Researcher: The target is a bacterial Knr4/Smi1-like domain-containing protein: MSIVERIKKIEELDTNLKGGASEEQIIRAEKRLELKFPEEYKDYVKEFGAISFLGNEWTGLNVDGYLNVVNMTEEERALNEFFPKKYFVIENIGVDRMLVISDEKGKIYTIQYDKKELICNSLSEYLDICLEEN

The starting nanobody, numbered sequentially rather than by an antibody scheme, is: QVQLQESGGGLVQPGGSLRLSCAASGFSISIYIMSWVRQAPGEGREWVSSIYPRLNATWYADSVKGRFTIARDNVKNTLYLLMDSLKSDDTAVYYCAKQRGHGRPNDYDYWGQGTQVTVSS

Modelled complex:
Amino acid sequence: MSIVERIKKIEELDTNLKGGASEEQIIRAEKRLELKFPEEYKDYVKEFGAISFLGNEWTGLNVDGYLNVVNMTEEERALNEFFPKKYFVIENIGVDRMLVISDEKGKIYTIQYDKKELICNSLSEYLDICLEEN
Amino acid sequence: QVQLQESGGGLVQPGGSLRLSCAASGFSISIYIMSWVRQAPGEGREWVSSIYPRLNATWYADSVKGRFTIARDNVKNTLYLLMDSLKSDDTAVYYCAKQRGHGRPNDYDYWGQGTQVTVSS
């Protein structure tokens, strides 16, 4: 099942947006951030722009403000000298500088100051984490 | 309706221990970031510790690292703060708080009433 189809099934999904991002918006964002988005991230932003659910607020495109992935990633690159090149922010956890970030292959990490840790291998697996009852 | 109720505070000597509890209703503590925040007399609120089970993450203020432990019981829907090696500087009202959502530090939408901890020789 695609990540788009899985997101559509989330019960308390809030997209609160102007809809999905255009291909031109994606290309401009990639150029500005100097990276290539993984396919699942592109599929997600094309369909939804950005989403919120169960306390999670994912970055995206076609959205204004801090949830815009270009805005969020550029701000965090400036604030953290250890922020690695060719990564972008999926979600700002909002506690003690912890971020959820992705590389160009779609692997997902936390970063906090100089500590980076792989937590899963795709945005789909990160969605699994966001939906789990622990 | 969301409610948080702290308990377990009291008077203790320096070096002593206490366990605070926060019973939550109206939401699952496993979904949201949950925090302990304290306020000493005449001072502002000071963040103490947070837990987010989905990322297997706990956080502590430098002033309490190694002495305090945040924990949870999902069956009872209860948050805990285990406090060891207490010092007079730990004297405060301790609040349990639910974070509204991610990405907004210190953006708590629900608070408990607080429980008093007094560390006095």

All structures and outcomes here are computed, not measured.

What does R54L+Q99S do to the binder in the first round?

Modeller: It ranks far lower than the starting design, which remains the incumbent. In CDR2, R54 hydrogen-bonds to the backbone of target C130 and E132, which a leucine side chain cannot do. Q99 in CDR3 only grazes target I93, G94 and V95. The variant has no reliable pose, so its new contacts are unknown.

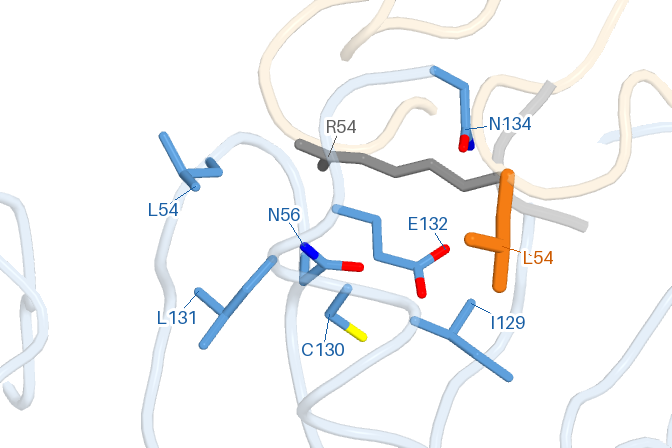
R54L laid onto the earlier pose, with the old side chain gray, the new one orange, and target residues including C130 and E132 blue. Only one of the repeated predictions is pictured each time, with dashes for its possible hydrogen bonds; only those that persist from model to model count as bonds in the text.

Researcher: What about I31R+W59H?

Modeller: The pair is predicted to be strongly deleterious. I31 in CDR1 rests against target L54, while W59 in CDR2 covers target I93, V95, D96 and M98. The variant cannot be placed with confidence, perhaps because both mutations bring polar groups to largely hydrophobic surfaces.

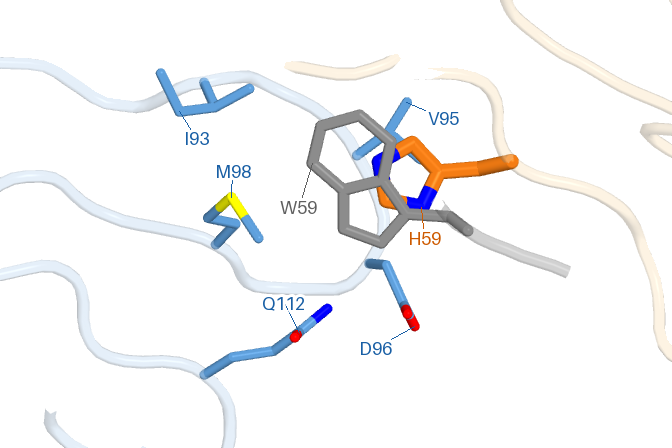
W59H beside target I93, V95, D96 and M98.

Researcher: How does L55F+G103K fare?

Modeller: It ranks much lower, with no dependable pose. L55 in CDR2 touches target I93, and G103 in CDR3 makes a backbone-to-backbone hydrogen bond with target N92. Both replacements add bulk, so crowding is plausible, though either could be responsible.

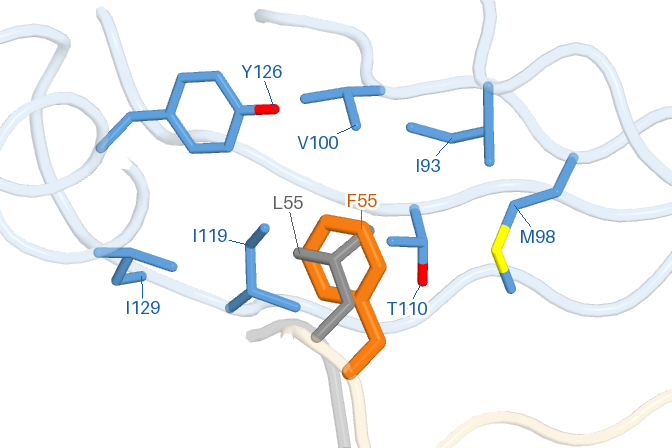
L55F with target I93, M98, V100 and Y126.

Researcher: And S30N+G103S?

Modeller: That is predicted to be neutral, so the incumbent stays. In CDR1, S30 lay against target N134, whereas N30 only brushes E133. Binder S103 keeps the backbone bond to target N92, adds a hydrogen bond to that backbone and touches target Y66, but binder R104 stops packing against that ring. Gains and losses may cancel, and position 103 seems to have room for a small side chain.

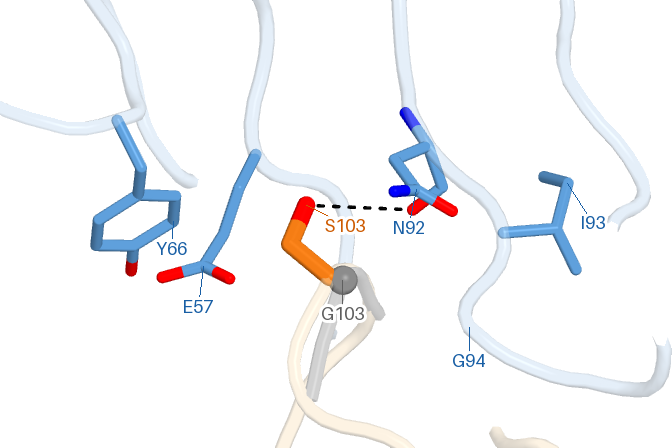
G103S near target Y66 and N92.

Researcher: What happens with Y32F+S50N?

Modeller: The modelled interface deteriorates sharply, leaving the binder's placement uncertain. Y32 in CDR1 lies against target L54 and G55, and S50 in CDR2 just reaches target V95. Phenylalanine keeps the ring without its hydroxyl, while asparagine needs more room than serine. The old contacts do not explain so large a drop.

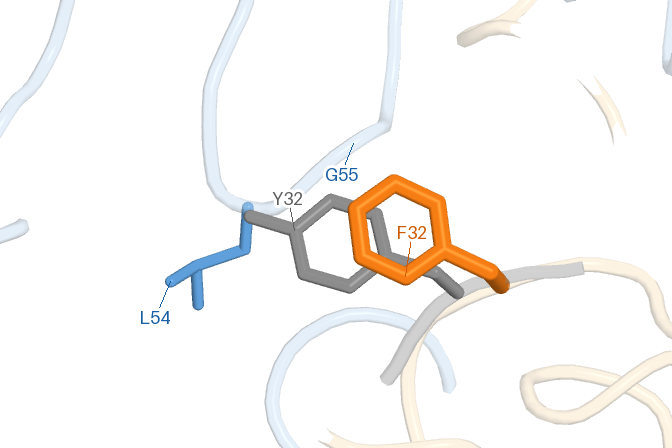
Y32F next to target L54 and G55.

Researcher: Where does S28N+W59P rank?

Modeller: Far below the incumbent, and no trustworthy pose emerges. S28 in CDR1 has only a glancing contact with target E133. Proline at binder position 59 removes the broad ring over target I93, V95 and M98 and constrains the backbone. That makes it the likelier cause, although it is not isolated.

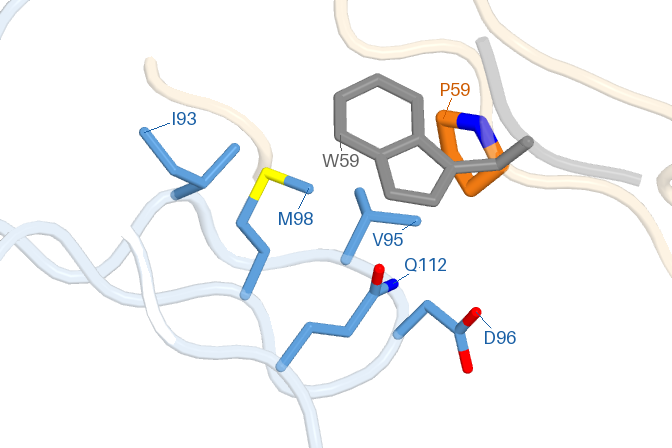
W59P with target I93, V95, D96 and M98.

Researcher: What is the prediction for Y32D+R104L?

Modeller: Strongly deleterious, with no settled pose. Aspartate puts a charge where the binder's ring met target L54 and G55. In CDR3, R104 packs against target Y66 and hydrogen-bonds to it, and leucine lacks the polar group for that bond. Either loss could matter.

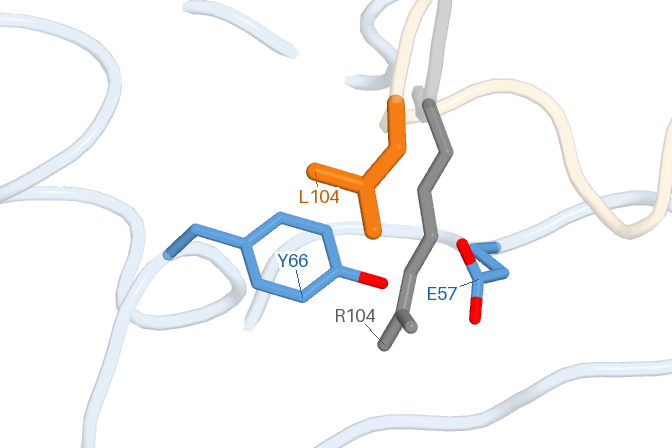
R104L beside target E57 and Y66.

Researcher: How about W59S+R104N?

Modeller: This pair also ranks far lower. Serine is probably too small to cover the patch around target V95, and asparagine may not reach target Y66 as arginine does. Without a credible pose, both explanations remain inferences.

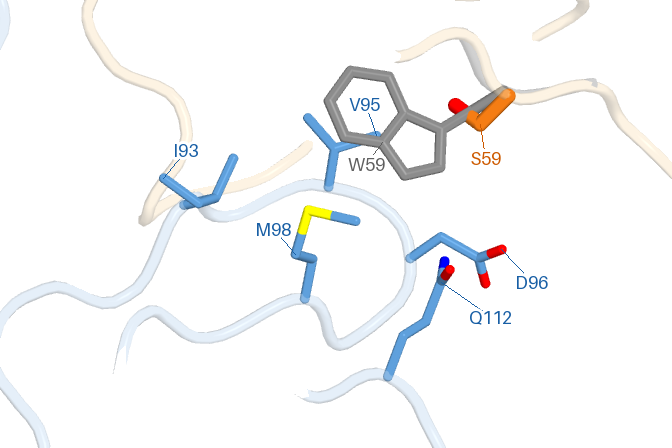
W59S laid onto the earlier pose, near target I93, V95 and M98.

Researcher: What does R54L do alone?

Modeller: It is predicted to be strongly deleterious, so the first round's drop does not require Q99S. Again the binder cannot be placed reliably. Arginine reaches the target backbone at C130 and E132, where a helix gives way to a loop. Carbonyls at helix ends often favor positive hydrogen-bond donors, and leucine offers neither charge nor donor.

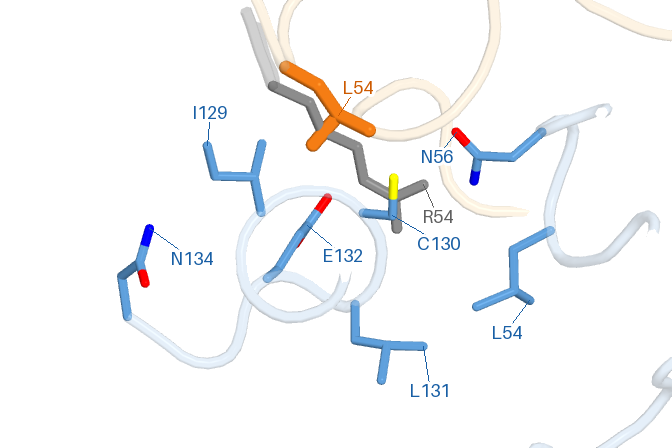
R54L among target I129, C130, E132 and N134.

Researcher: And R54K+G101S?

Modeller: The modelled interface improves, and this becomes the incumbent. Binder K54 retains the backbone bonds to target C130 and E132, and adds packing and a backbone bond at I129. In CDR3, G101 hardly met target G55, whereas S101 touches and hydrogen-bonds to target E57. Binder H102, meanwhile, loses its contacts with target N56 and E91. Lysine preserves the positive donor and serine adds a hydroxyl, but their contributions cannot be separated.

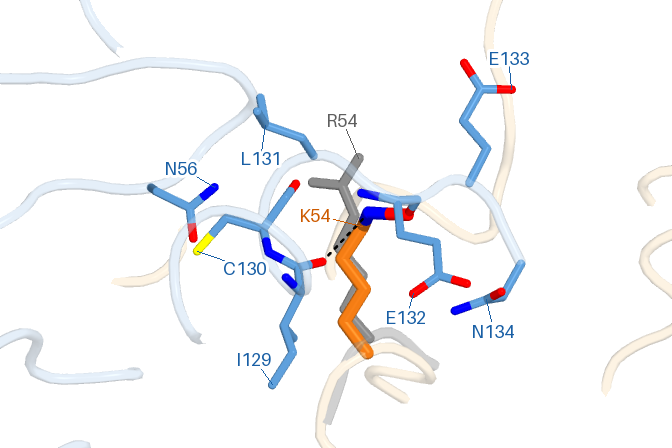
R54K with target I129, C130 and E132.

Researcher: On that background, what does I31G+H102V do?

Modeller: It ranks far lower and is dropped. Binder I31 packed against target L54 and E133, while G31 merely skims E133. In CDR3, V102 keeps histidine's backbone bond to target G55 and shifts its packing from G55 to E91 and I93. New contacts also link binder S28, S101 and G103 to target E133, G55 and I93, respectively. Uncovering target L54 or loosening CDR1 may outweigh those gains.

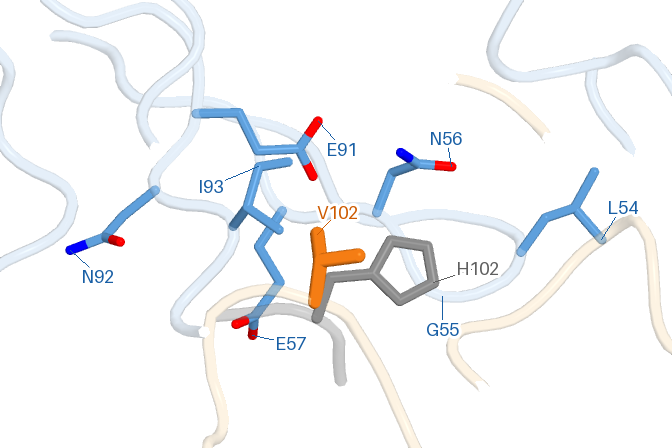
H102V near target G55, E91 and I93.

Researcher: What about P53G+H102V?

Modeller: It ranks far higher, and both mutations carry forward. V102 again holds the backbone bond to target G55 and packs against E91 and I93, a site that may suit a compact hydrophobic group. Position 53 in CDR2 has no steady target contact before or after, but its neighbors change. Binder Y52 gains a hydrogen bond to target N56 and packing with I93, and binder K54 bonds to the backbone of target L54. Packing is lost between K54 and target I129, and between binder P105 and target G94.

Glycine may let CDR2 settle differently. Since H102V also appears in the previous round's loss, it cannot take the credit alone.

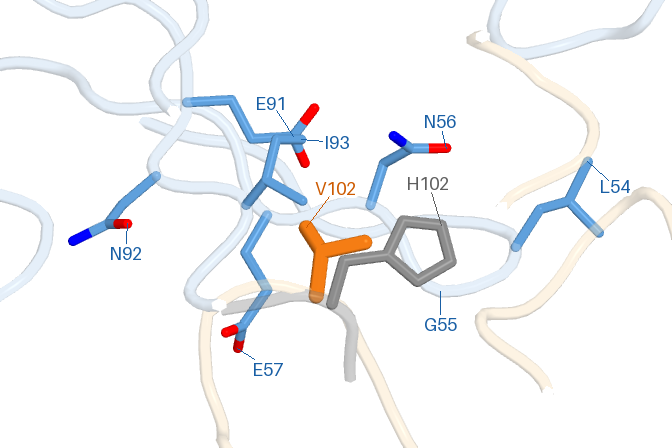
H102V with target G55, N56, E91 and I93.

Researcher: How does V102A+R104H compare?

Modeller: The modelled interface deteriorates, so the incumbent stands. A102 keeps valine's partners with a smaller side chain. R104 by now forms a salt bridge with target E57, which H104 replaces with hydrogen bonds to E57 and Y66, still packing against Y66. Binder P105 regains target G94. Losing the charge pair or burying less surface could explain the decline.

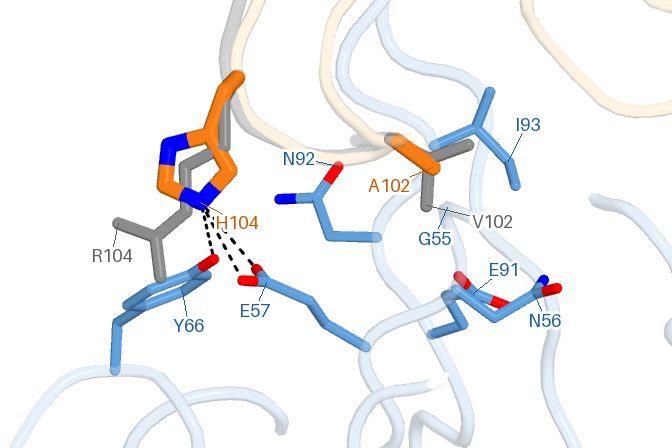
V102A+R104H with target E57, Y66, E91 and I93.

Researcher: What does W59Y give?

Modeller: A much lower rank, with no convincing pose. This single mutation shows that another aromatic ring is not enough. Tryptophan's larger indole probably fits across target I93, V95, D96 and M98 in a way that tyrosine cannot.

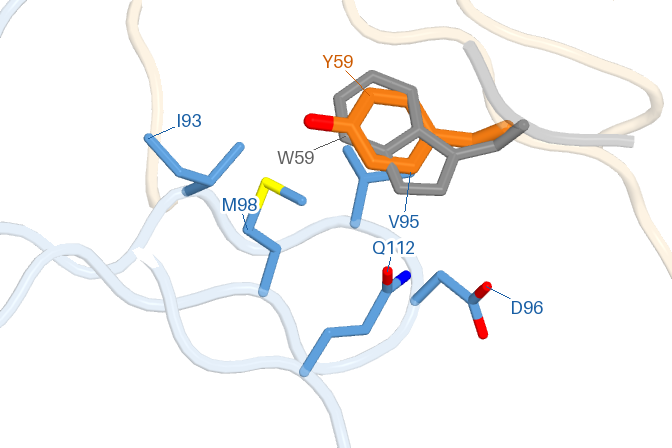
W59Y beside target I93, V95, D96 and M98.

Researcher: And W59T+P105Y?

Modeller: It is predicted to be deleterious. T59 still touches target V95 and D96 but gives up I93 and M98. In CDR3, Y105 packs against target G94, which proline scarcely reached. Binder L55 and A57 pick up target M98 and V95, respectively, while the backbone of binder G103 loses its bond to target Y66. The added packing may partly offset the missing indole.

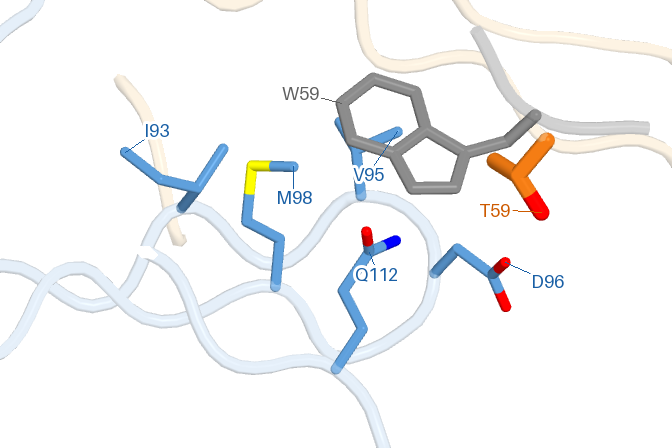
W59T near target I93, V95, D96 and M98.

Researcher: What happens with Y52P?

Modeller: The design ranks far lower, and its pose is unresolved. Proline cannot reproduce this CDR2 tyrosine's hydrogen bond to target N56 or its broad surface against I93, and it may also distort the loop.

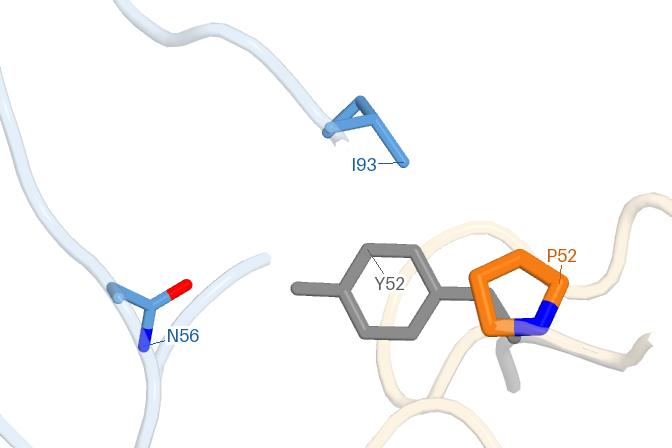
Y52P next to target N56 and I93.

Researcher: How does V102F fare?

Modeller: The modelled interface deteriorates greatly. F102 loses valine's backbone bond to target G55 and its packing with E91 and I93, and only grazes E57. Binder S101 and R104 lose their packing and salt bridge with target E57, and G103 loses its bond to target Y66. The ring appears too large for the site, displacing CDR3.

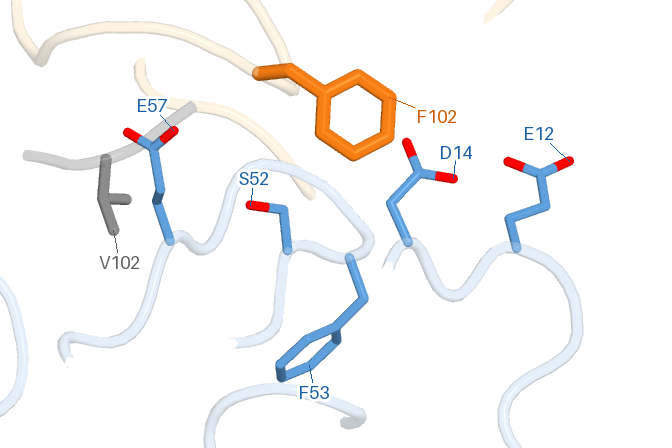
V102F with the old binder laid onto the new pose, near target S52, F53 and E57.

Researcher: What about I31T?

Modeller: It is predicted to be beneficial and becomes the incumbent. T31 keeps the contact with target L54 and adds a hydrogen bond to target E132, against which binder K54 now packs too. Threonine is branched like isoleucine but carries a hydroxyl, which seems to suit a spot between a hydrophobic residue and an acidic one.

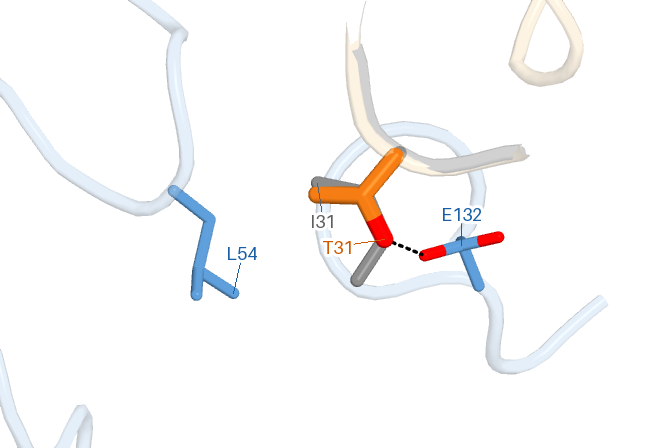
I31T with target L54 and E132.

Researcher: Which design is best overall?

Modeller: The one carrying I31T+P53G+R54K+G101S+H102V, which ranks far higher than the start and has a confidently predicted interface: QVQLQESGGGLVQPGGSLRLSCAASGFSISTYIMSWVRQAPGEGREWVSSIYGKLNATWYADSVKGRFTIARDNVKNTLYLLMDSLKSDDTAVYYCAKQRSVGRPNDYDYWGQGTQVTVSS

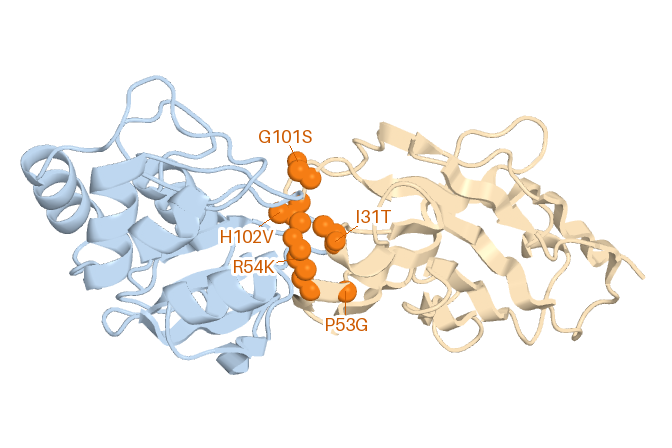
The whole final complex, with the target pale blue, the binder pale orange and the side chains that differ from the start as orange spheres.

Researcher: What does this target want from a binder?

Modeller: The predictions favor hydrophobic cover over target I93, V95 and M98, supplied by binder W59 with I33, Y52, L55 and A57. Around that patch they favor well-placed polar groups: threonine at 31 for target L54 and E132, tyrosine at 52 for target N56, and a positive donor such as lysine at 54 for the backbone near target C130. Binder Y32 stays against target L54 and G55, and glycine at 53 is supported only together with V102.

In CDR3, they favor compact residues, valine at 102 and glycine or perhaps serine at 103, whose backbones pair with target G55 and N92. Binder S101 and a positive R104 flank them to meet target E57.

The predictions argue against replacing W59, even with tyrosine, and against leucine at 54, proline at 52 or a bulky phenylalanine at 102. Glycine or arginine at 31 and loss of the charge at 104 also look unfavorable, though that evidence comes only from paired mutations.